Binder design against a Marinobacter thioesterase: worked problems

The target is a thioesterase from an unclassified Marinobacter, and the binder is a 78-residue miniprotein.

Target sequence: MNKIIGLSIPFAPRNNFSVEEVRPGYVRAKIRLKGNKNHFGSLYAGAYFLVAEIPGGVLTLFDLGPSYTPILKEMTLQFLQPANSDVTVEFTLDPETVAAILADADETGRAKFSLEGKLVDEEGNHVATSIAHYRVRKKGFKAEA

Starting binder sequence, the first baseline: NNSLGGFGISEAQLDGMLQAAEVFIENYAKMSREELEMLERRLEELYEDLKENGYSEEYIQMVEELLARVRELLKANQ

In silico complex, binder last:
């Protein structure tokens, strides 16, 4: 069994994204300015999307469990000011919200939730806001006969 | 970033999930057995989804390696 050199480079590390901390209901992530600059030297707009998008998948790994499939339906960013440093974001999903998501998915086969992100630079400035809307599907759901 | 067909997450999110699983495993001294068992089950389902949807061997192999690490931790934490 052989890998071809260069074919297995993960997308996220290649884009200077890192998960800084993770536990059930919480993720903090960072995207580095280095490698993600526009020609003005500020953070490229696509990098804002990456650091806001990726943690949603992370939360679903730990919080929804194996019987549920998340689907990202929509994401919107509001750019508030240029970022001239690395940018971080934190997301939380409290246990009550998780329980409600799972109960809905168990009962009807589907649920939804949203994640709001505050993107901050190294000085603590609020550089962007993100909103991501998810659907959740229960795998193998069968309506009651 | 496009969602993967019936899988529901982007490739960037998949990469982030695998990075997060590795970060979580590397901090195993802070994890409960229940958390490790949850991660094992999620990785098992991810493995099956990747195989059934024809994902590259690299992703399947990464999940296999993560699963092996989680199972070793569960065995050691008996």
């Amino acid at each position: 069994m052989n890998k071809i050199i260069g074919l297995s480079i993960p997308f996220a590390p290649r884009n200077n994204f890192s998960v800084e901390e993770v536990r059930p209901g919480y993720v903090r992530a960072k995207i580095r300015l280095k490698g993600n600059k526009n020609h003005f030297g500020s953070l490229y707009a696509g990098a804002y999307f990456l650091v806001a998008e990726i943690p949603g998948g992370v939360l679903t790994l730990f919080d929804l469990g194996p019987s549920y499939t998340p689907i990202l339906k929509e994401m919107t960013l509001q750019f508030l000011q240029p970022a001239n440093s690395d940018v971080t974001v934190e997301f939380t999903l409290d246990p009550e919200t998780v329980a409600a998501i799972l109960a809905d998915a168990d009962e009807t086969g589907r649920a939804k939730f949203s994640l709001e992100g505050k993107l901050v630079d190294e000085e603590g400035n609020h550089v962007a806001t993100s909103i991501a809307h998810y659907r959740v599907r229960k795998k193998g759901f069968k309506a009651e006969a | 970033n496009n969602s993967l067909g019936g899988f529901g997450i982007s490739e960037a999110q998949l990469d982030g999930m695998l990075q997060a699983a590795e970060v979580f495993i590397e901090n195993y001294a802070k994890m409960s057995r229940e958390e490790l068992e949850m991660l094992e089950r999620r990785l098992e389902e991810l493995y099956e989804d990747l195989k059934e949807n024809g994902y590259s061997e690299e992703y399947i192999q990464m999940v296999e390696e993560l699963l092996a690490r989680v199972r070793e931790l569960l065995k050691a934490n008996q």

Every structure and every binding effect described here is a computed prediction; nothing has been measured.

1. Problem: Three changes enter the binder together, A12D/Q13T/L36F. Positions 12 and 13 lie early in helix 1, and position 36 is in helix 2. What do a new acid, a shorter polar residue and a larger ring do to the complex?
Solution: The mutant scores above the baseline, so all three changes are carried forward. A12 rests on the target's I54; D12 keeps that contact and adds a salt bridge with the target's R14. Q13 gives up its hydrogen bonds to E53 and Y134, and T13 touches the target only lightly. Residue 36 makes no steady contact before or after. The pose also shifts, bringing the binder's L39 onto F62. An acid facing a basic arginine is a plausible source of the gain, but the trial does not separate the three changes.

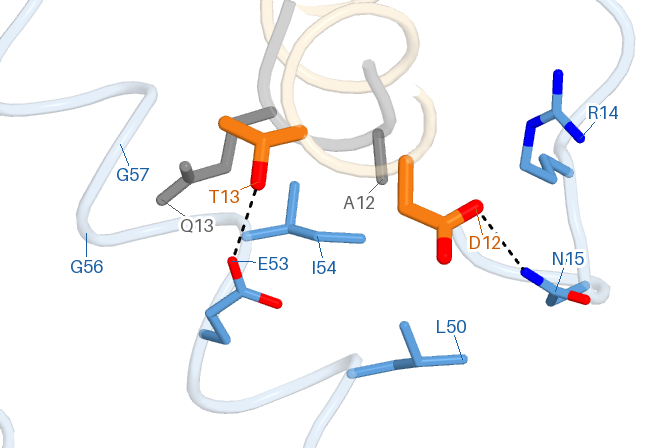
The changes A12D and Q13T near the target's R14, E53, I54 and G57, with old side chains in gray, new ones in orange and target residues in blue. Each close-up shows one of several predicted models, with close polar atoms joined by dashes; the text counts only contacts that most of the models share.

2. Problem: The next mutant is E22A/M31H. Position 22 is in helix 1, and position 31 is in the loop that follows it. One change removes a charge, and the other swaps an oily side chain for a polar ring. Does the complex gain or lose?
Solution: The modelled interaction gets stronger, and both changes join the baseline. E22 only grazes the target's F11, whereas A22 packs against it. M31 has slight contact with V22 and R23, and H31 settles on R23. The pose moves again, and the binder's M62 lets go of I9. A small nonpolar residue should suit an aromatic neighbor better than a charged one does, though the share owed to each change stays unknown.

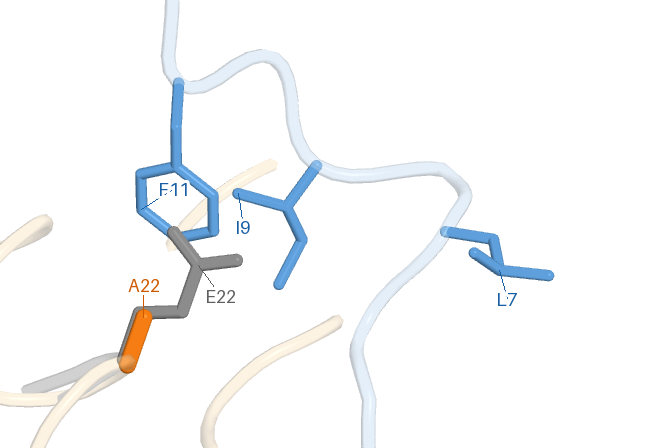
The change E22A beside the target's L7, I9 and F11.

3. Problem: A20V is a single change in the middle of helix 1, adding two methyl groups to a small nonpolar residue. Can this position take a slightly larger side chain of the same character?
Solution: This change is predicted to destabilize the complex severely, and A20 stays. In the baseline, A20 packs among the target's V19, V22, V58 and F62. With V20 the model no longer settles on a confident binding pose, so there are no new contacts to compare. Since both residues are nonpolar, the likely difficulty is size: the space around A20 seems to have little to spare.

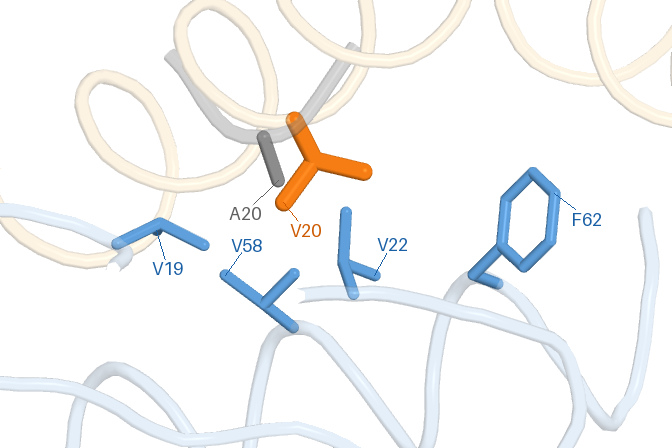
The change A20V among the target's V19, V22, V58 and F62.

4. Problem: Y59F/M62Q alters two positions in helix 3. The first change removes a hydroxyl, and the second replaces an oily side chain with a polar one of similar length. Which way does the prediction move?
Solution: Predicted affinity increases, and F59 and Q62 are carried forward. Residue 59 sits at the edge of the target's R14 and barely meets it in either form. M62 has no steady contact, while Q62 packs on F11, where the binder's L66 joins it. In exchange, Q19 loses its packing on V19, and H31 comes off R23. The added cover over F11 may explain the gain, but the two changes are not tested apart.

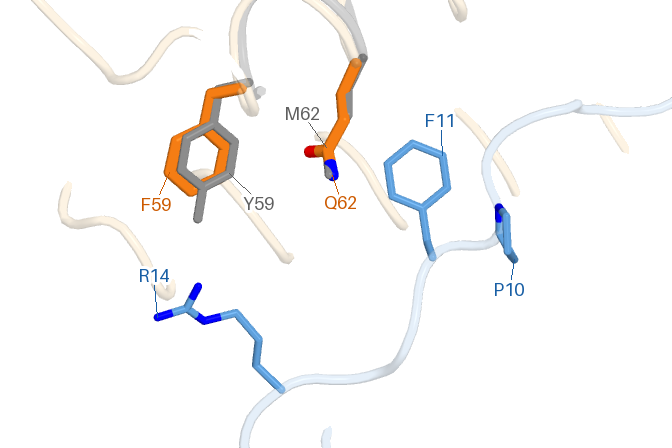
The changes M62Q and Y59F near the target's P10, F11 and R14.

5. Problem: G8Y places a large aromatic ring in the loop before helix 1, where there had been no side chain at all. Does the ring find something to hold?
Solution: The mutant scores level with the baseline, which keeps G8. Neither G8 nor Y8 makes steady contact with the target, and no other contact changes. A residue that never reaches the partner has little means of altering the interface, whatever its chemistry.

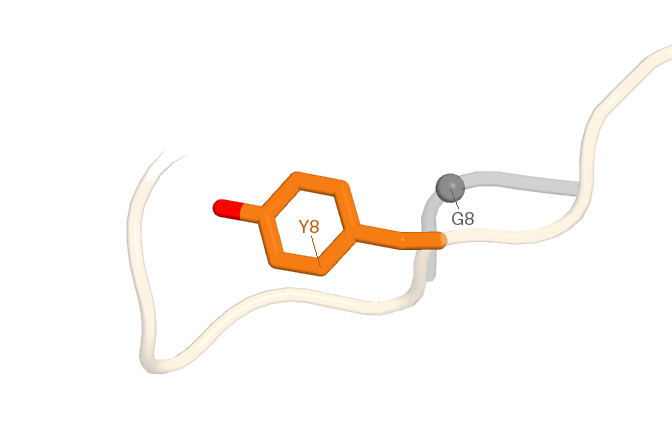
The change G8Y, with no target residue close enough to be drawn.

6. Problem: D12E/F59M/Q62E combines a longer acid in helix 1 with two changes in helix 3, one of which adds a negative charge. Is an acid at position 12 enough, or does its length matter?
Solution: The mutant scores below the baseline, and none of the three changes is kept. D12 holds a salt bridge with the target's R14, a hydrogen bond to N15 and packing on L50. E12 retains only faint contact with N15, L50 and I54. The binder's D15 takes up a salt bridge with R14, which evidently does not make up the difference. E62 still packs on F11, and M59 makes no steady contact. The extra length of glutamate may fit this corner poorly, although two other changes share the result.

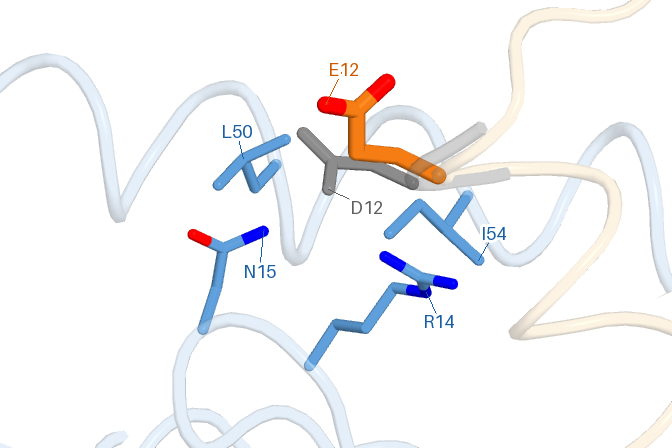
The change D12E near the target's R14, N15, L50 and I54.

7. Problem: L46F/D49Q falls in the second half of helix 2. Position 46 gains an aromatic ring, and position 49 loses its negative charge. What follows?
Solution: Together the changes are expected to hurt, and L46 and D49 remain. F46 just brushes the target's P66, a residue L46 does not reach. D49 lies lightly against K139, whereas Q49 packs on P66. Farther away, D12 loses its hydrogen bond to N15 and its packing on L50, and T13 loses a hydrogen bond to E53. Giving up an acid near a lysine is a reasonable suspect, but the pair cannot be divided.

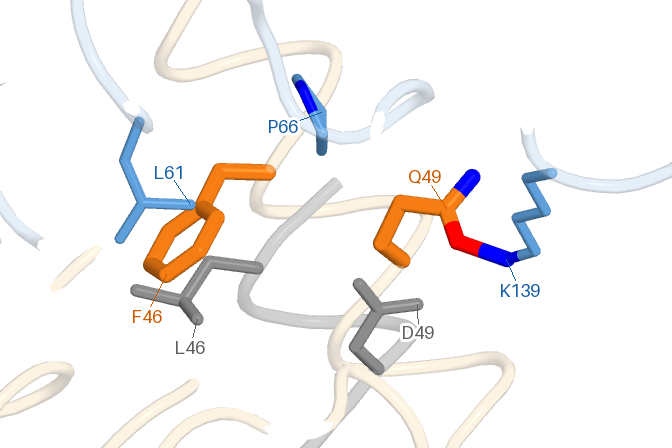
The changes D49Q and L46F near the target's L61, P66 and K139.

8. Problem: R42N is a single change in helix 2 that trades a long, positively charged side chain for a short, neutral one. Does the interface miss the arginine?
Solution: It does not: the change is predicted to stabilize the complex, and N42 enters the baseline. Both side chains hydrogen-bond to the backbone of the target's L61. R42 also packs on L61 and G65, while N42 packs on P66 instead. Elsewhere, the binder's R69 loses its contact with L7. The contact list alone does not account for the gain; one inference is that a compact neutral residue makes the key hydrogen bond without needing a positive charge there.

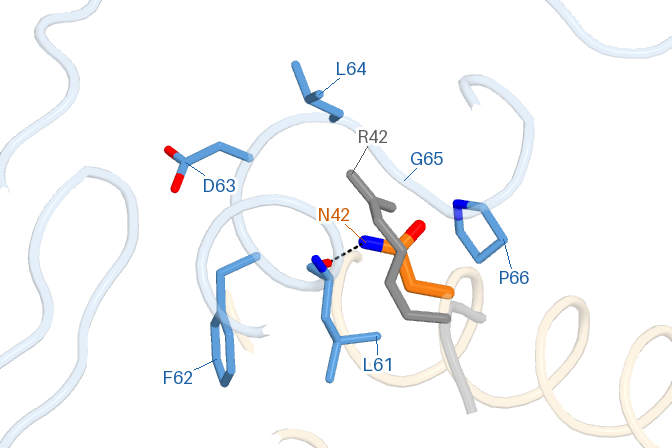
The change R42N along the target's L61, G65 and P66.

9. Problem: A20I/L39E puts a bulkier nonpolar residue in helix 1 and an acid in place of a leucine in helix 2. How does the complex take it?
Solution: The modelled interaction becomes far weaker, and both changes are dropped. A20 packs on the target's V19, V22 and V58, and L39 packs on F62. In the mutant, no reliable pose remains for either residue. Excess bulk at position 20 fits the earlier loss with valine, and a charge facing F62 could also do harm, so the blame cannot be assigned.

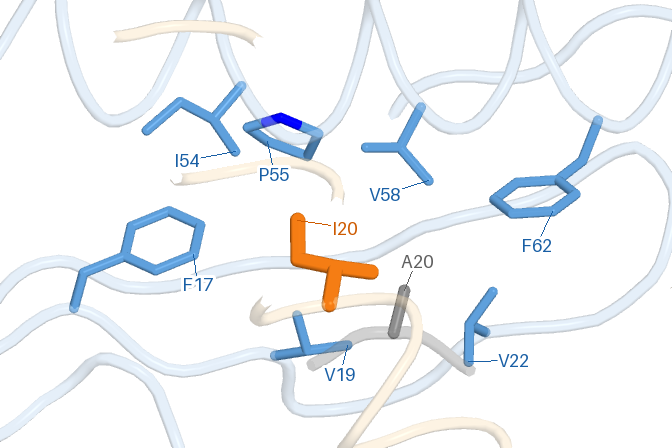
The change A20I near the target's V19, V22, V58 and F62.

10. Problem: D12E/N42R lengthens the acid in helix 1 and puts arginine back at position 42 in helix 2. Can a longer reach at both places pay off?
Solution: Predicted affinity decreases, and D12 and N42 stay. R42 hydrogen-bonds to the backbone of the target's L61, F62 and L64 and packs on L61 and G65, more than N42 manages. E12 still packs on L50 but loses the hydrogen bond to N15. D15 gains a salt bridge with R14, while E45 loses its hydrogen bond to S67. More contacts at position 42 do not bring a better result here; glutamate's extra length at position 12 may be part of the cost.

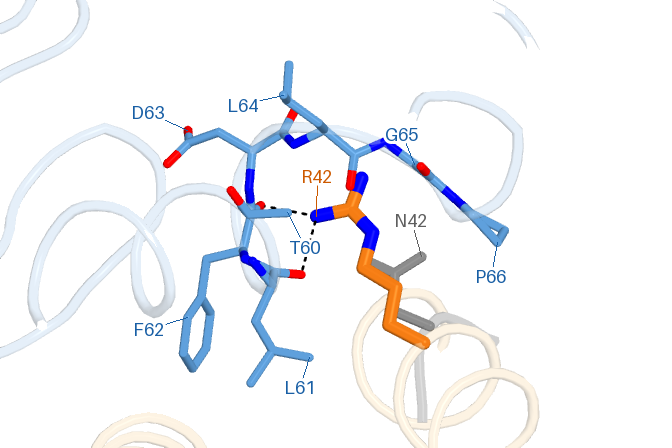
The change N42R along the target's L61, F62, L64 and G65.

11. Problem: A21L, alone in helix 1, enlarges a small nonpolar residue beside the much-tested position 20. Does more oily surface help?
Solution: The change is expected to hurt badly, and A21 is retained. Oddly, the local contacts improve: A21 barely meets the target's L61 and F62, while L21 packs on both. The losses are elsewhere, as E11 gives up its salt bridge with R14, E35 leaves P24, and N42 loses its hydrogen bond to the backbone of L61. The larger side chain may push the helix away from its preferred seat, costing more than it earns.

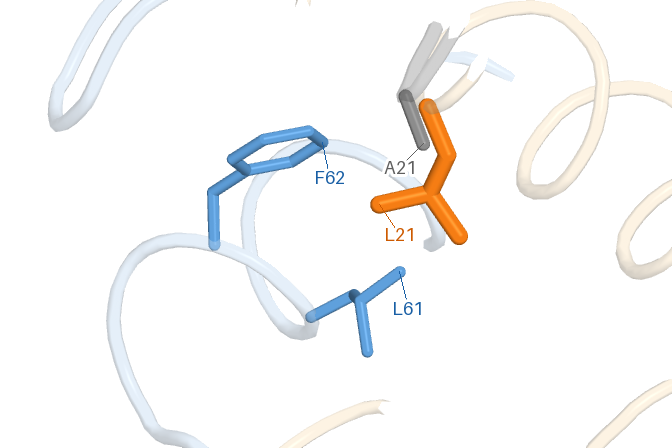
The change A21L beside the target's L61 and F62.

12. Problem: D12F/L73V replaces the acid in helix 1 with an aromatic ring and trims a leucine in helix 3. Would position 12 rather be greasy?
Solution: The mutant scores below the baseline, which is unchanged. D12 hydrogen-bonds to the target's N15 and packs on L50, but F12 only skims I54. Residue 73 makes no steady contact in either form. The pose shifts, and two salt bridges vanish, E11 with R14 and E45 with K139. Phenylalanine cannot replace the polar role of aspartate, which is a likely part of the loss.

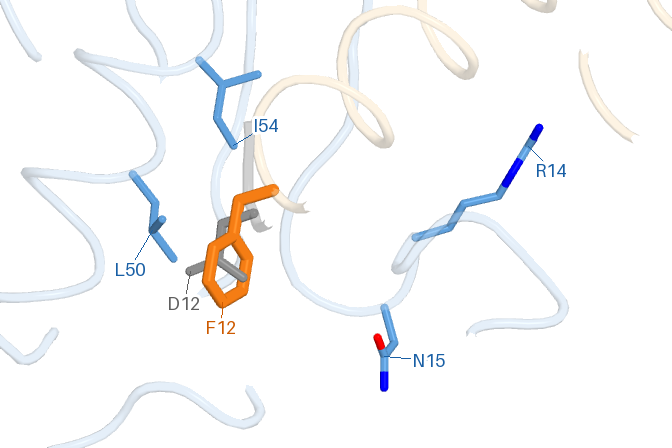
The change D12F near the target's N15, L50 and I54.

13. Problem: E35F/Q62Y introduces two aromatic rings, one in helix 2 and one in helix 3. Do they strengthen the grip?
Solution: The pair is predicted to destabilize the complex by a wide margin, and E35 and Q62 remain. F35 packs on the target's P24, just as E35 does. Q62 packs on F11, but Y62 moves to I9 and P10. With a shifted pose, T13 loses its hydrogen bond to E53, M38 its packing on F62, and E45 its hydrogen bond to S67. The bulk of the new rings may force this rearrangement, though which ring matters more is unclear.

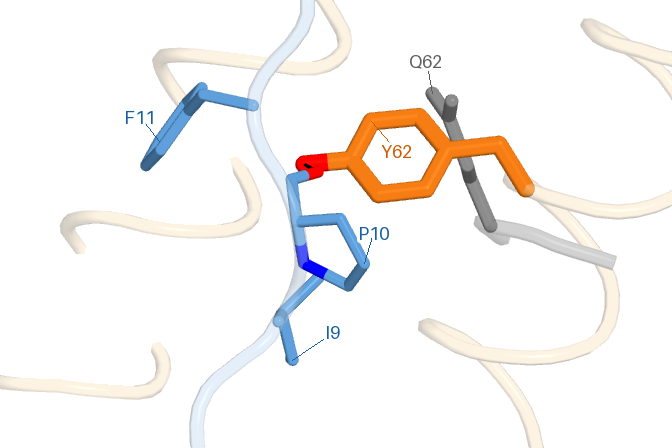
The change Q62Y near the target's I9, P10 and F11.

14. Problem: N1E/G16M adds an acid at the start of the chain and a long, flexible side chain at a glycine in helix 1. Is there room at position 16?
Solution: The modelled interaction gets weaker, and neither change is adopted. G16 lies lightly against the target's F17, V19, I54 and V58, while M16 packs on F17. E1 loses the faint touch N1 has with R137. The pose shifts, E11 loses its salt bridge with R14, and D12 loses both N15 and L50. A close-lying glycine leaves little space for methionine, which would fit the result, with N1E as a possible contributor.

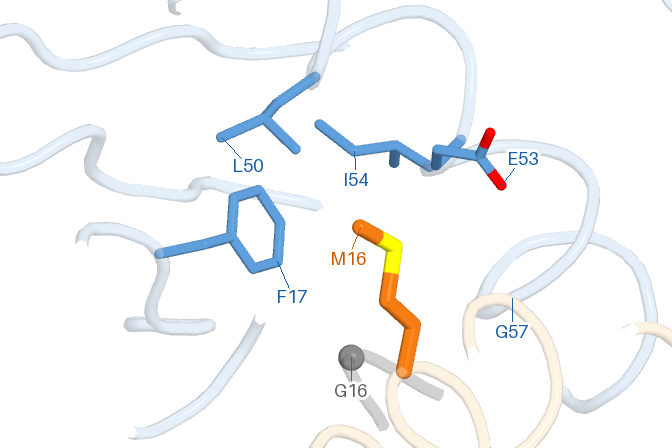
The change G16M near the target's F17, I54 and V58's neighbor G57.

15. Problem: D12Y, a single change in helix 1, offers a ring that also carries a hydroxyl. Can it do what the acid does?
Solution: It cannot, according to the model: predicted affinity decreases, and D12 stays in the baseline. The aspartate's hydrogen bond to the target's N15 and its packing on L50 both disappear, leaving Y12 with a slight touch on I54. Because nothing else is altered, the loss belongs to this position. The small acid seems to suit the site better than a bulky, uncharged ring.

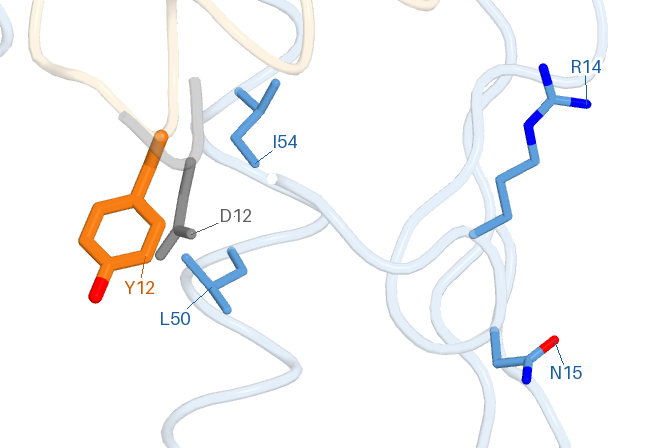
The change D12Y near the target's N15, L50 and I54.

16. Problem: F24R/E45M swaps an aromatic residue in helix 1 for a positive charge, and an acid in helix 2 for an oily side chain. What do these reversals of character do?
Solution: The mutant scores far below the baseline, and F24 and E45 are kept. F24 packs on the target's V22, R23 and F62, but R24 keeps only V22. E45 has a salt bridge with K139, hydrogen bonds to S67 and packing on P66 and S67; M45 keeps only P66. The pose shifts, and M38 also leaves F62. Losing an aromatic contact and a matched charge together could explain the size of the drop, without showing which costs more.

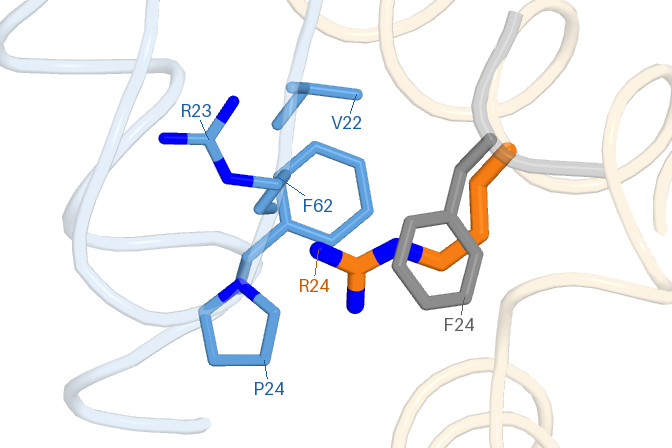
The change F24R near the target's V22, R23 and F62.

The overall best is therefore the mutant adopted with R42N. It carries A12D/Q13T/E22A/M31H/L36F/R42N/Y59F/M62Q and is predicted to bind far better than the starting design.

Final binder sequence: NNSLGGFGISEDTLDGMLQAAAVFIENYAKHSREEFEMLERNLEELYEDLKENGYSEEFIQQVEELLARVRELLKANQ

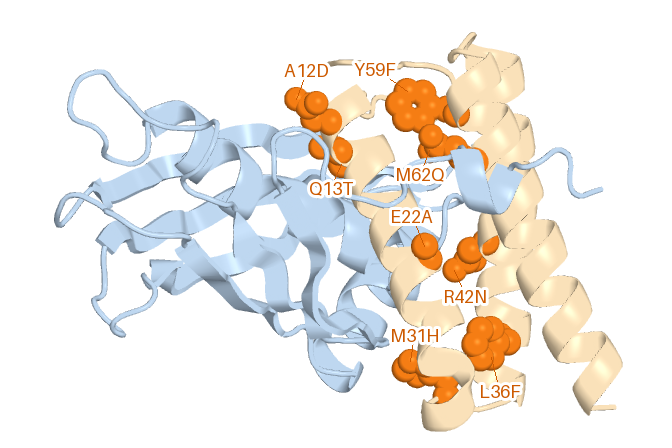
The whole complex, with the target in pale blue, the binder in pale orange and the side chains that differ from the start as orange spheres.

What does this target want from a binder? The predictions favor a helix 1 that stays slim where it lies against the target. Position 20 should remain alanine, since valine alone fails badly and isoleucine fails in company; position 21 also rejects leucine. Glycine at 16 looks preferable to methionine, with less certainty.

Position 12 favors a short acid near the target's R14, N15 and L50. Tyrosine loses on its own, and glutamate and phenylalanine lose alongside other changes. Nearby, E11 also pairs with R14.

In helix 2, position 42 favors a small, neutral, polar side chain that hydrogen-bonds to the backbone of L61. Acids at 45 and 49 suit the basic K139, and nonpolar residues at 24, 38 and 39 suit F62, though the changes tried at 24, 39, 45 and 49 all came in pairs. Around F11, the best design uses A22, Q62 and L66; at 62, glutamate and tyrosine both appear in losing combinations.

What should be avoided is bulk against helix 1's close contacts, loss of the acids facing R14 and K139, and charge in place of the nonpolar residues near F62. A longer contact list is no guarantee either, as A21L shows.